A nanobody against a fungal complex I intermediate-associated protein 30 domain

A phenylalanine lay exposed on a β-strand of the target, offering its aromatic ring to a binder amid small polar side chains and a few other hydrophobic ones. The target was the NADH:ubiquinone oxidoreductase intermediate-associated protein 30 domain-containing protein from Sordariomycetes, and the binder was a nanobody of 123 residues, numbered sequentially along its chain. All structures and effects on binding were computed, not measured, and may be mistaken.

Target sequence: MYSTDLVFRLWDPALWIASDDTVRGGRSFSNLTIAPDTATFSGFLDKDSLGGAGFASQRTKGSLDWDLAEWDGLLLSVALSDGKLYTLTVKDVLPENDTDSSLLYERNFTLPAGAGEGVKLSWSGFVPTLRGRTQPDAKPLDTSSIKRLSIMMRSYFGEQEGLFNLTLNSIGAFRSPGTGYA

Starting nanobody: QVQLVESGGGLVQAGGSLRLSCAASESISSFSIMGWFRQAPGPEREFVATIMLDNGRTYYRNSVKGRFTISRDNAKNTVYLQMNNMKPEDTAVYYCAAVPRVPTPSTTYAIYWGQGTQVTVSS

At the outset, the binder's I33 in CDR1, with M52 and Y59 in CDR2, gathered around that phenylalanine, target F29. The binder's framework residues F37 and F47 covered target F44, while CDR3 ran across target L163, N165 and L80. Each mutant was made from, and compared with, the best design so far, called the parent.

The first mutant combined I to L at position 33, P to E at position 100 and R to Y at position 101. Binder I33 had rested on target F29 and G43, P100 had grazed target T40 and N165, and R101 had lain against target T33. The mutant was predicted to bind far worse. It had no reliable modelled pose, so the damage could not be traced to any contact.

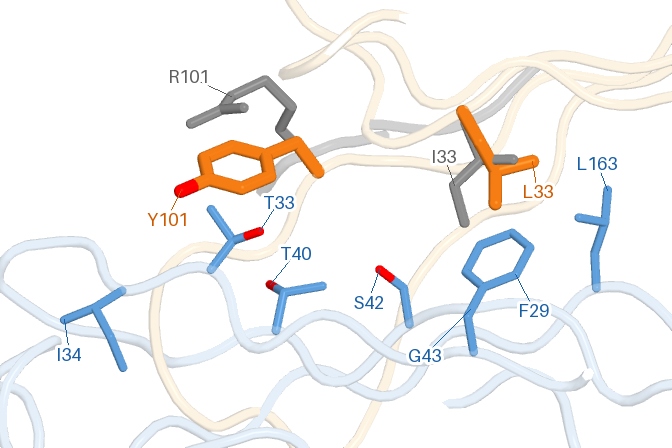
I to L at position 33 and R to Y at position 101 are overlaid on the parent's pose, with old side chains gray, new ones orange and target residues, including F29 and T33, blue. Here and below, any dashes link polar atoms that lie close in one sampled model; the description keeps to bonds found in a majority of the models.

The next substitutions were S to K at position 32, A to T at position 97 and V to N at position 99. The serine had hydrogen-bonded to target S42, the alanine had skimmed target L163, and the valine had pressed against target L163 and N165. Together they were expected to hurt greatly, and no dependable pose emerged. Lysine may have been too long for serine's role, or asparagine too polar beside a leucine.

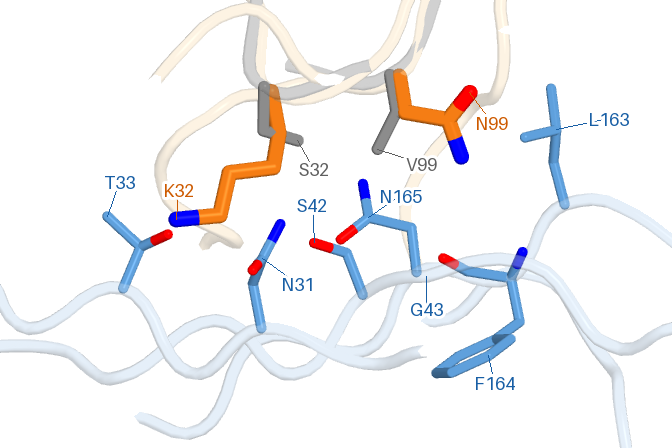
V to N at position 99 and S to K at position 32 are overlaid on the parent's pose near target S42, L163 and N165.

S to D at position 32 came with I to L at position 33 and T to A at position 50. These replaced the serine bonded to target S42, the isoleucine on target F29 and G43, and a threonine lightly touching target F29, F44 and L163. Binding was predicted to be severely impaired, and the nanobody could not be placed with confidence. The recurrence of leucine at position 33 suggested, without proving, that side-chain branching mattered there.

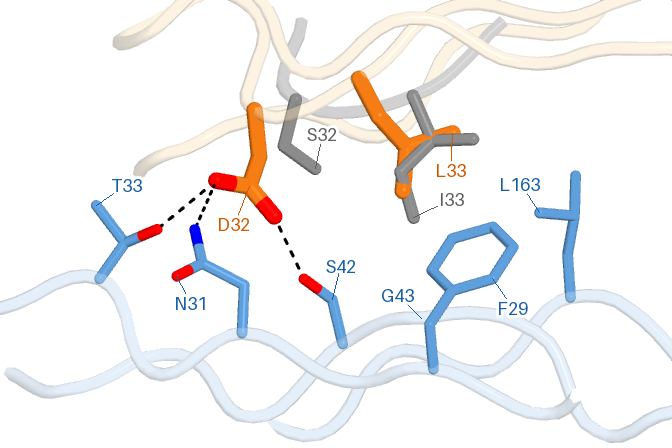
I to L at position 33 and S to D at position 32 appear with target F29, N31, S42 and G43.

Within CDR3, A to G at position 97 was paired with I to L at position 111. Both old residues had met target L163, the alanine faintly and the isoleucine closely. This mutant was predicted to bind worse. The leucine reached target D82 and F164 as well as L163, but binder R101 lost its packing against target T33. Glycine may have loosened the base of the loop, or leucine may have shifted it.

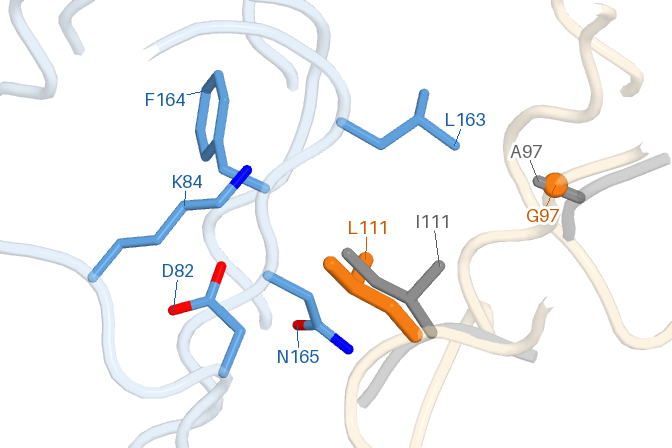
I to L at position 111 and A to G at position 97 appear with target D82, L163 and F164.

Another CDR3 mutant carried Y to E at position 109 and A to P at position 110. The tyrosine had brushed target L80, while the alanine had sat against target L80, D82 and N165, with a backbone hydrogen bond to the last. The pair was predicted to improve binding, and this mutant became the parent. Proline kept alanine's contacts and glutamate stayed peripheral, while binder M52 gained packing on target N31 and binder P103 on target L80. Proline restricts the backbone and plausibly steadied the loop, although its effect was not separated from the glutamate's.

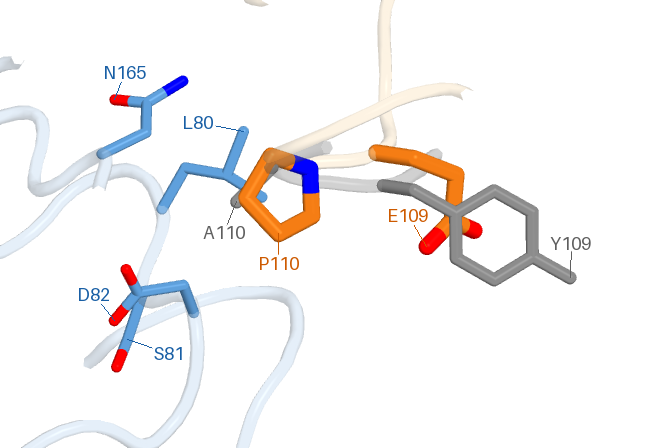
A to P at position 110 and Y to E at position 109 appear with target L80, D82 and N165.

On that parent, I to V at position 33 joined M to N at position 52 and D to G at position 54. The isoleucine had contacted target F29, S42 and G43, the methionine target F29 and N31, and the aspartate only the edge of target N31. The combination was expected to help, and all three substitutions were carried forward. Valine lay against target F29, G43 and L163, and asparagine stayed on target F29 while hydrogen-bonding to N31. Binder S32 also gained hydrogen bonding to target N31, and binder F47 reached target R27. The smaller side chains probably let the surfaces settle together and pair their polar groups.

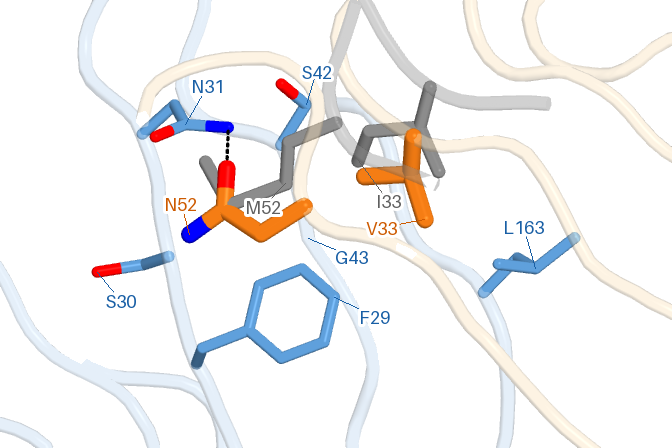
I to V at position 33 and M to N at position 52 appear with target F29, N31, G43 and L163.

V to L at position 99 and P to S at position 110 altered the valine on target L163 and N165 and the proline on target L80, D82 and N165. The mutant was predicted to bind much worse. Leucine exchanged target N165 for G43, and serine kept the backbone hydrogen bond but lost target L80. Distant contacts with target N31, R27 and T22 also disappeared, suggesting that a bulkier residue or a looser loop had disturbed the wider fit.

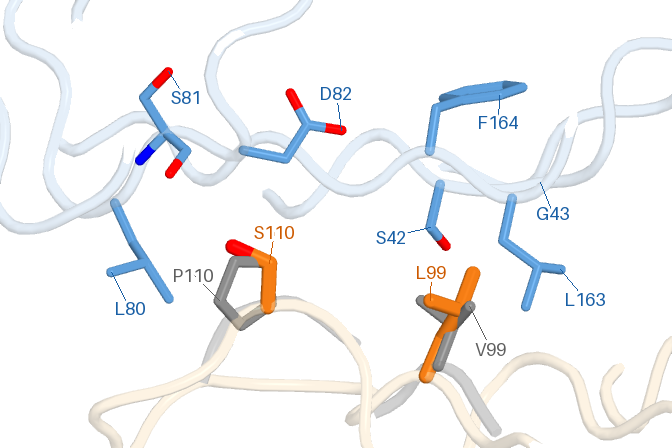
P to S at position 110 and V to L at position 99 appear with target G43, L80, D82 and L163.

The following mutant had V to T at position 33, Y to W at position 59 and P to Q at position 110. The valine had touched target F29, G43 and L163, the tyrosine target T22, R27 and F29, and the proline the patch around target L80. These substitutions were expected to hurt badly, and they left no trustworthy pose. A hydroxyl among hydrophobic neighbors, a larger ring and a freer backbone were all possible causes.

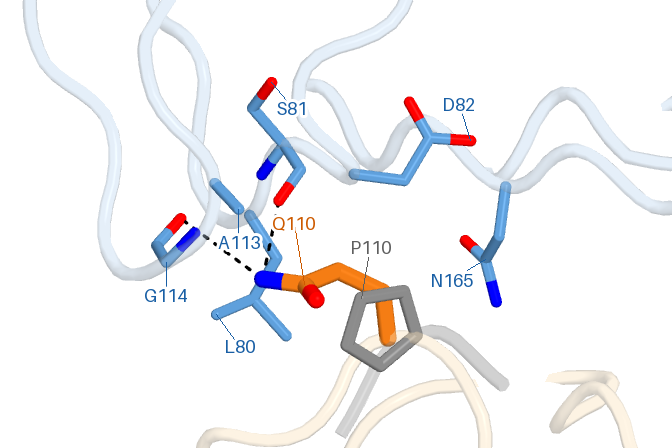
P to Q at position 110 appears with target L80, S81, D82 and N165.

Y to E at position 59 was tried with V to T at position 102 and T to F at position 108. The tyrosine had spanned target T22, R27 and F29, the valine had leaned on target T33, and the threonine had scarcely reached target L80. The set was predicted to impair binding. Glutamate retained target R27 and F29 but left T22 to binder R57, and the other new residues made only glancing contacts. Reduced nonpolar packing at position 59 or 102 was a likely cost.

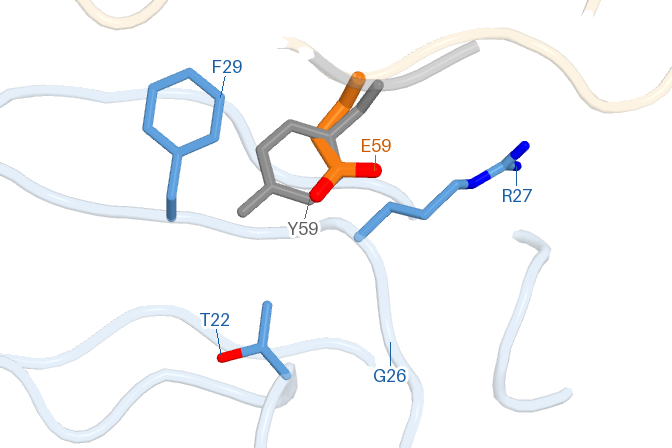
Y to E at position 59 appears with target T22, G26, R27 and F29.

V to F at position 33, A to M at position 97 and E to M at position 109 came next. The valine had fitted against target F29, G43 and L163, whereas the alanine and glutamate had merely brushed target L163 and L80, respectively. Far worse binding was predicted, with no convincing arrangement of the complex. The space near target L163 may have been too small for the larger residues at positions 33 and 97.

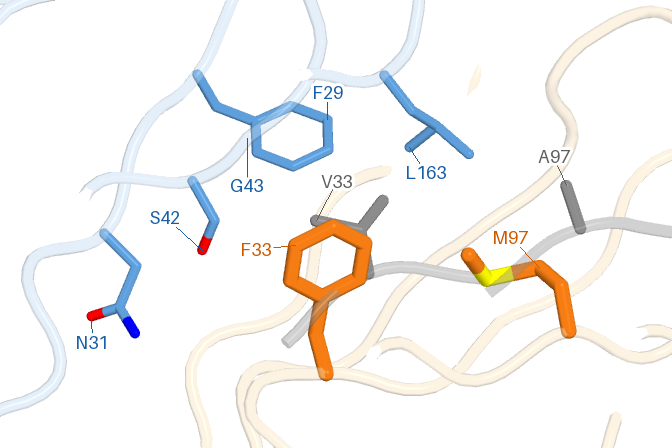
V to F at position 33 and A to M at position 97 appear with target F29, G43 and L163.

V to T at position 102 returned alongside P to A at position 110, changing the valine on target T33 and the proline on target L80, D82 and N165. The pair was expected to hurt. Alanine preserved proline's contacts, but threonine touched the target only lightly, binder S32 lost a hydrogen bond to target N31, and binder F47 left target R27. Either proline's stiffness or valine's nonpolar surface could have been what was missed.

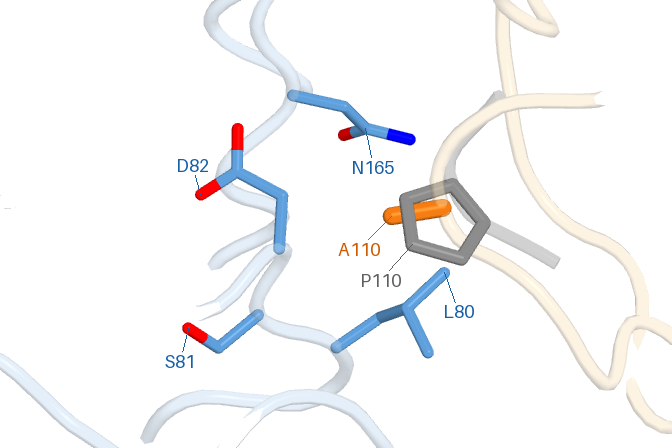
P to A at position 110 appears with target L80, D82 and N165.

A further mutant brought together G to I at position 54, R to V at position 101 and P to R at position 103. The glycine had grazed target N31, the arginine had met target T33 and made a backbone hydrogen bond to target T40, and the proline had covered target L80 and T167. Predicted binding was about the same, and the parent was kept. Isoleucine packed against target N31 and valine against target T33, while the new arginine made little contact. New backbone hydrogen bonds to target T38, T40 and N165 may have offset the lost proline packing and losses elsewhere.

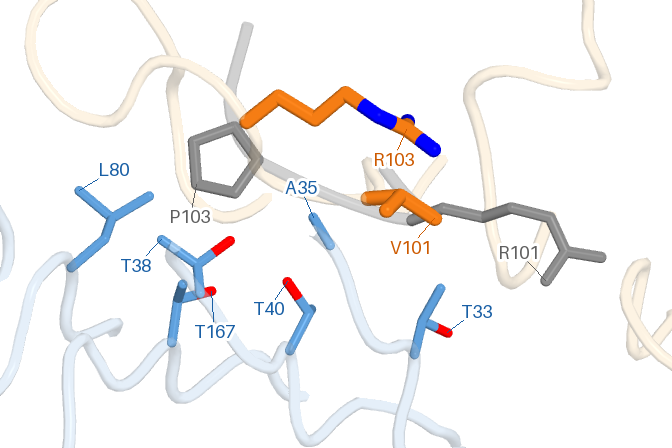
R to V at position 101 and P to R at position 103 appear with target T33, T38, T40, L80 and T167.

Y to S at position 59, P to Y at position 110 and I to V at position 111 involved both ends of the site. The tyrosine had lain on target T22, R27 and F29, the proline by target L80 and N165, and the isoleucine on target L163. The substitutions were predicted to impair binding sharply. Without a credible pose, lost packing at positions 59 and 111 could not be distinguished from crowding at 110.

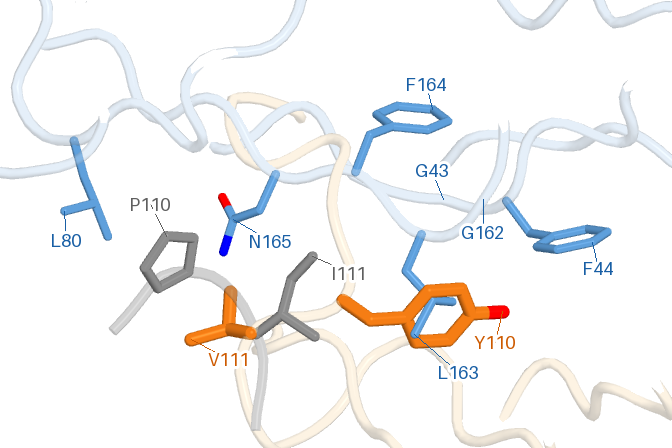
P to Y at position 110 and I to V at position 111 are overlaid on the parent's pose near target L80, L163 and N165.

T to I at position 50 and T to I at position 108 accompanied I to Q at position 111. Binder T50 had rested on target F29 and F44, T108 had skimmed target L80, and I111 had covered target L163. This mutant was predicted to bind worse. Both new isoleucines kept the threonines' contacts, but glutamine hardly reached target L163, making the weakened hydrophobic contact there the likeliest explanation.

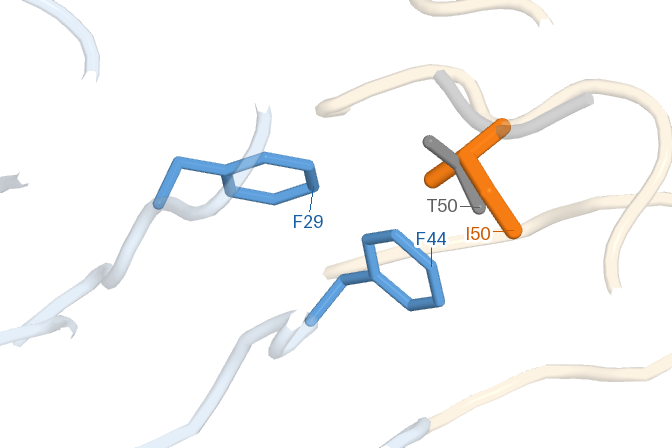
T to I at position 50 appears with target F29 and F44.

G to P at position 54 was combined with R to Q at position 101 and V to I at position 102. The glycine had just reached target N31, and both CDR3 residues had lain against target T33. The changes were expected to make little difference, and the parent stayed. Proline packed against target N31, isoleucine remained on target T33, and glutamine kept arginine's contacts while adding a hydrogen bond to that threonine. Arginine's charge therefore seemed dispensable.

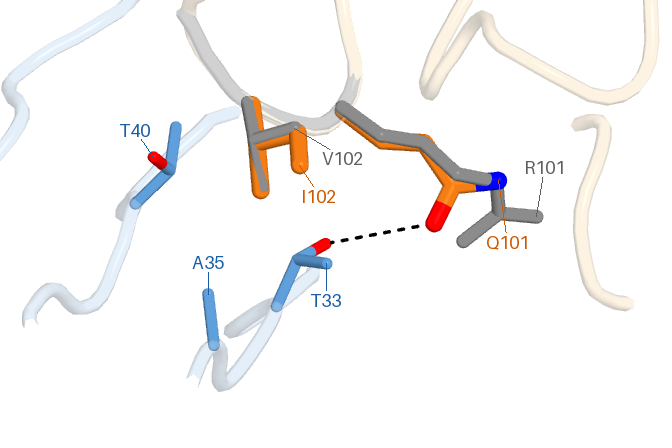
R to Q at position 101 and V to I at position 102 appear with target T33, A35 and T40.

Another mutant had V to A at position 33, N to M at position 52 and P to A at position 110. The valine and asparagine had flanked target F29, the latter bonding to target N31, and the proline had sat by target L80 and N165. A large loss of binding was predicted. The nanobody shifted, binder A33 kept only a faint contact with target L163, and hydrogen bonds to target N31 and S42 vanished, although the framework gained contact with target E161. Alanine was probably too small at position 33, but the two reversions to starting residues could also have contributed.

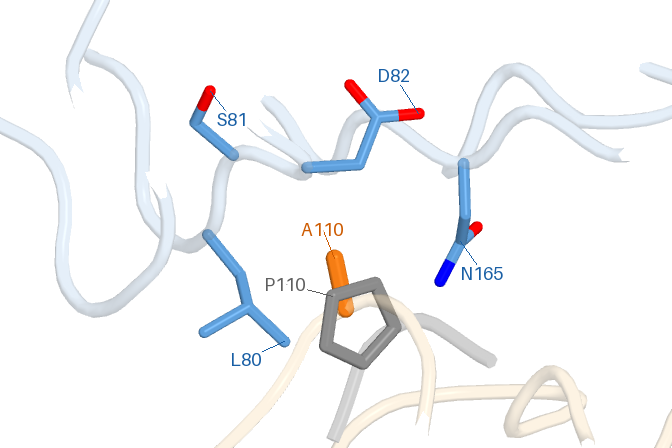
P to A at position 110 is shown beside target L80, S81, D82 and N165.

N to L at position 52 was tested with P to N at position 100 and R to D at position 101. The asparagine had engaged target F29 and N31, the proline had brushed target T40, S42 and N165, and the arginine had met target T33 and T40. The mutant was predicted to bind far worse, and its pose was uncertain. Leucine could not supply asparagine's side-chain hydrogen bond, and the other substitutions may have reshaped CDR3.

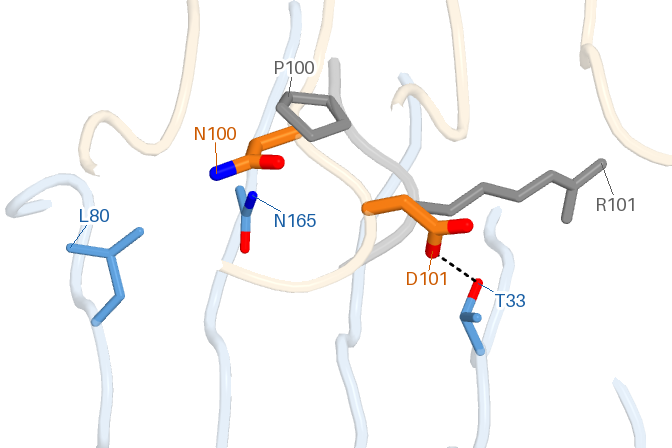
R to D at position 101 and P to N at position 100 appear with target T33, L80 and N165.

The best design overall was the parent carrying I to V at position 33, M to N at position 52, D to G at position 54, Y to E at position 109 and A to P at position 110. It was predicted to bind far better than the starting nanobody, with a confidently modelled interface.

Final nanobody: QVQLVESGGGLVQAGGSLRLSCAASESISSFSVMGWFRQAPGPEREFVATINLGNGRTYYRNSVKGRFTISRDNAKNTVYLQMNNMKPEDTAVYYCAAVPRVPTPSTTEPIYWGQGTQVTVSS

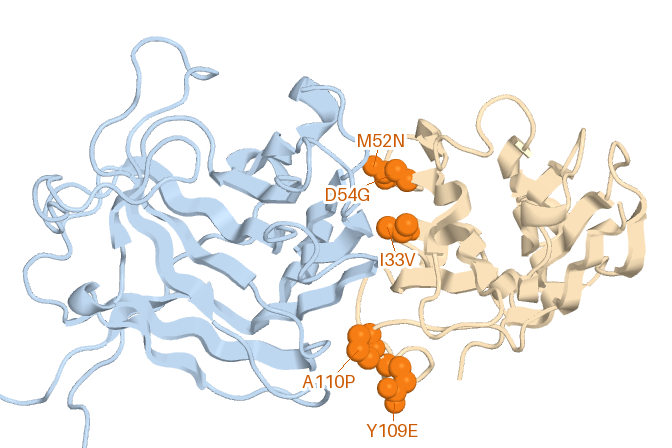
The whole final complex shows the target in pale blue and the binder in pale orange, with side chains that differ from the start as orange spheres.

The predictions favored close hydrophobic cover of target F29, F44 and L163, bordered by short polar side chains. On the binder, this meant a compact valine at position 33, aromatic rings at 37, 47 and 59, and β-branched hydrophobic residues at 99 and 111. Binder S32 and N52 supplied hydrogen bonds to target N31, with the serine also reaching target S42, and proline was favored at 110, against target L80, D82 and N165. Positions 54 and 101 accepted several kinds of side chain, while 102 appeared to prefer valine or isoleucine.

The predictions disfavored mutants with a charge at position 32, a larger, smaller or polar replacement for valine at 33, or a long nonpolar residue at 52, as well as those that gave up binder Y59, V99, P110 or I111. Because every mutant carried several substitutions, each of these preferences remained an inference from combinations.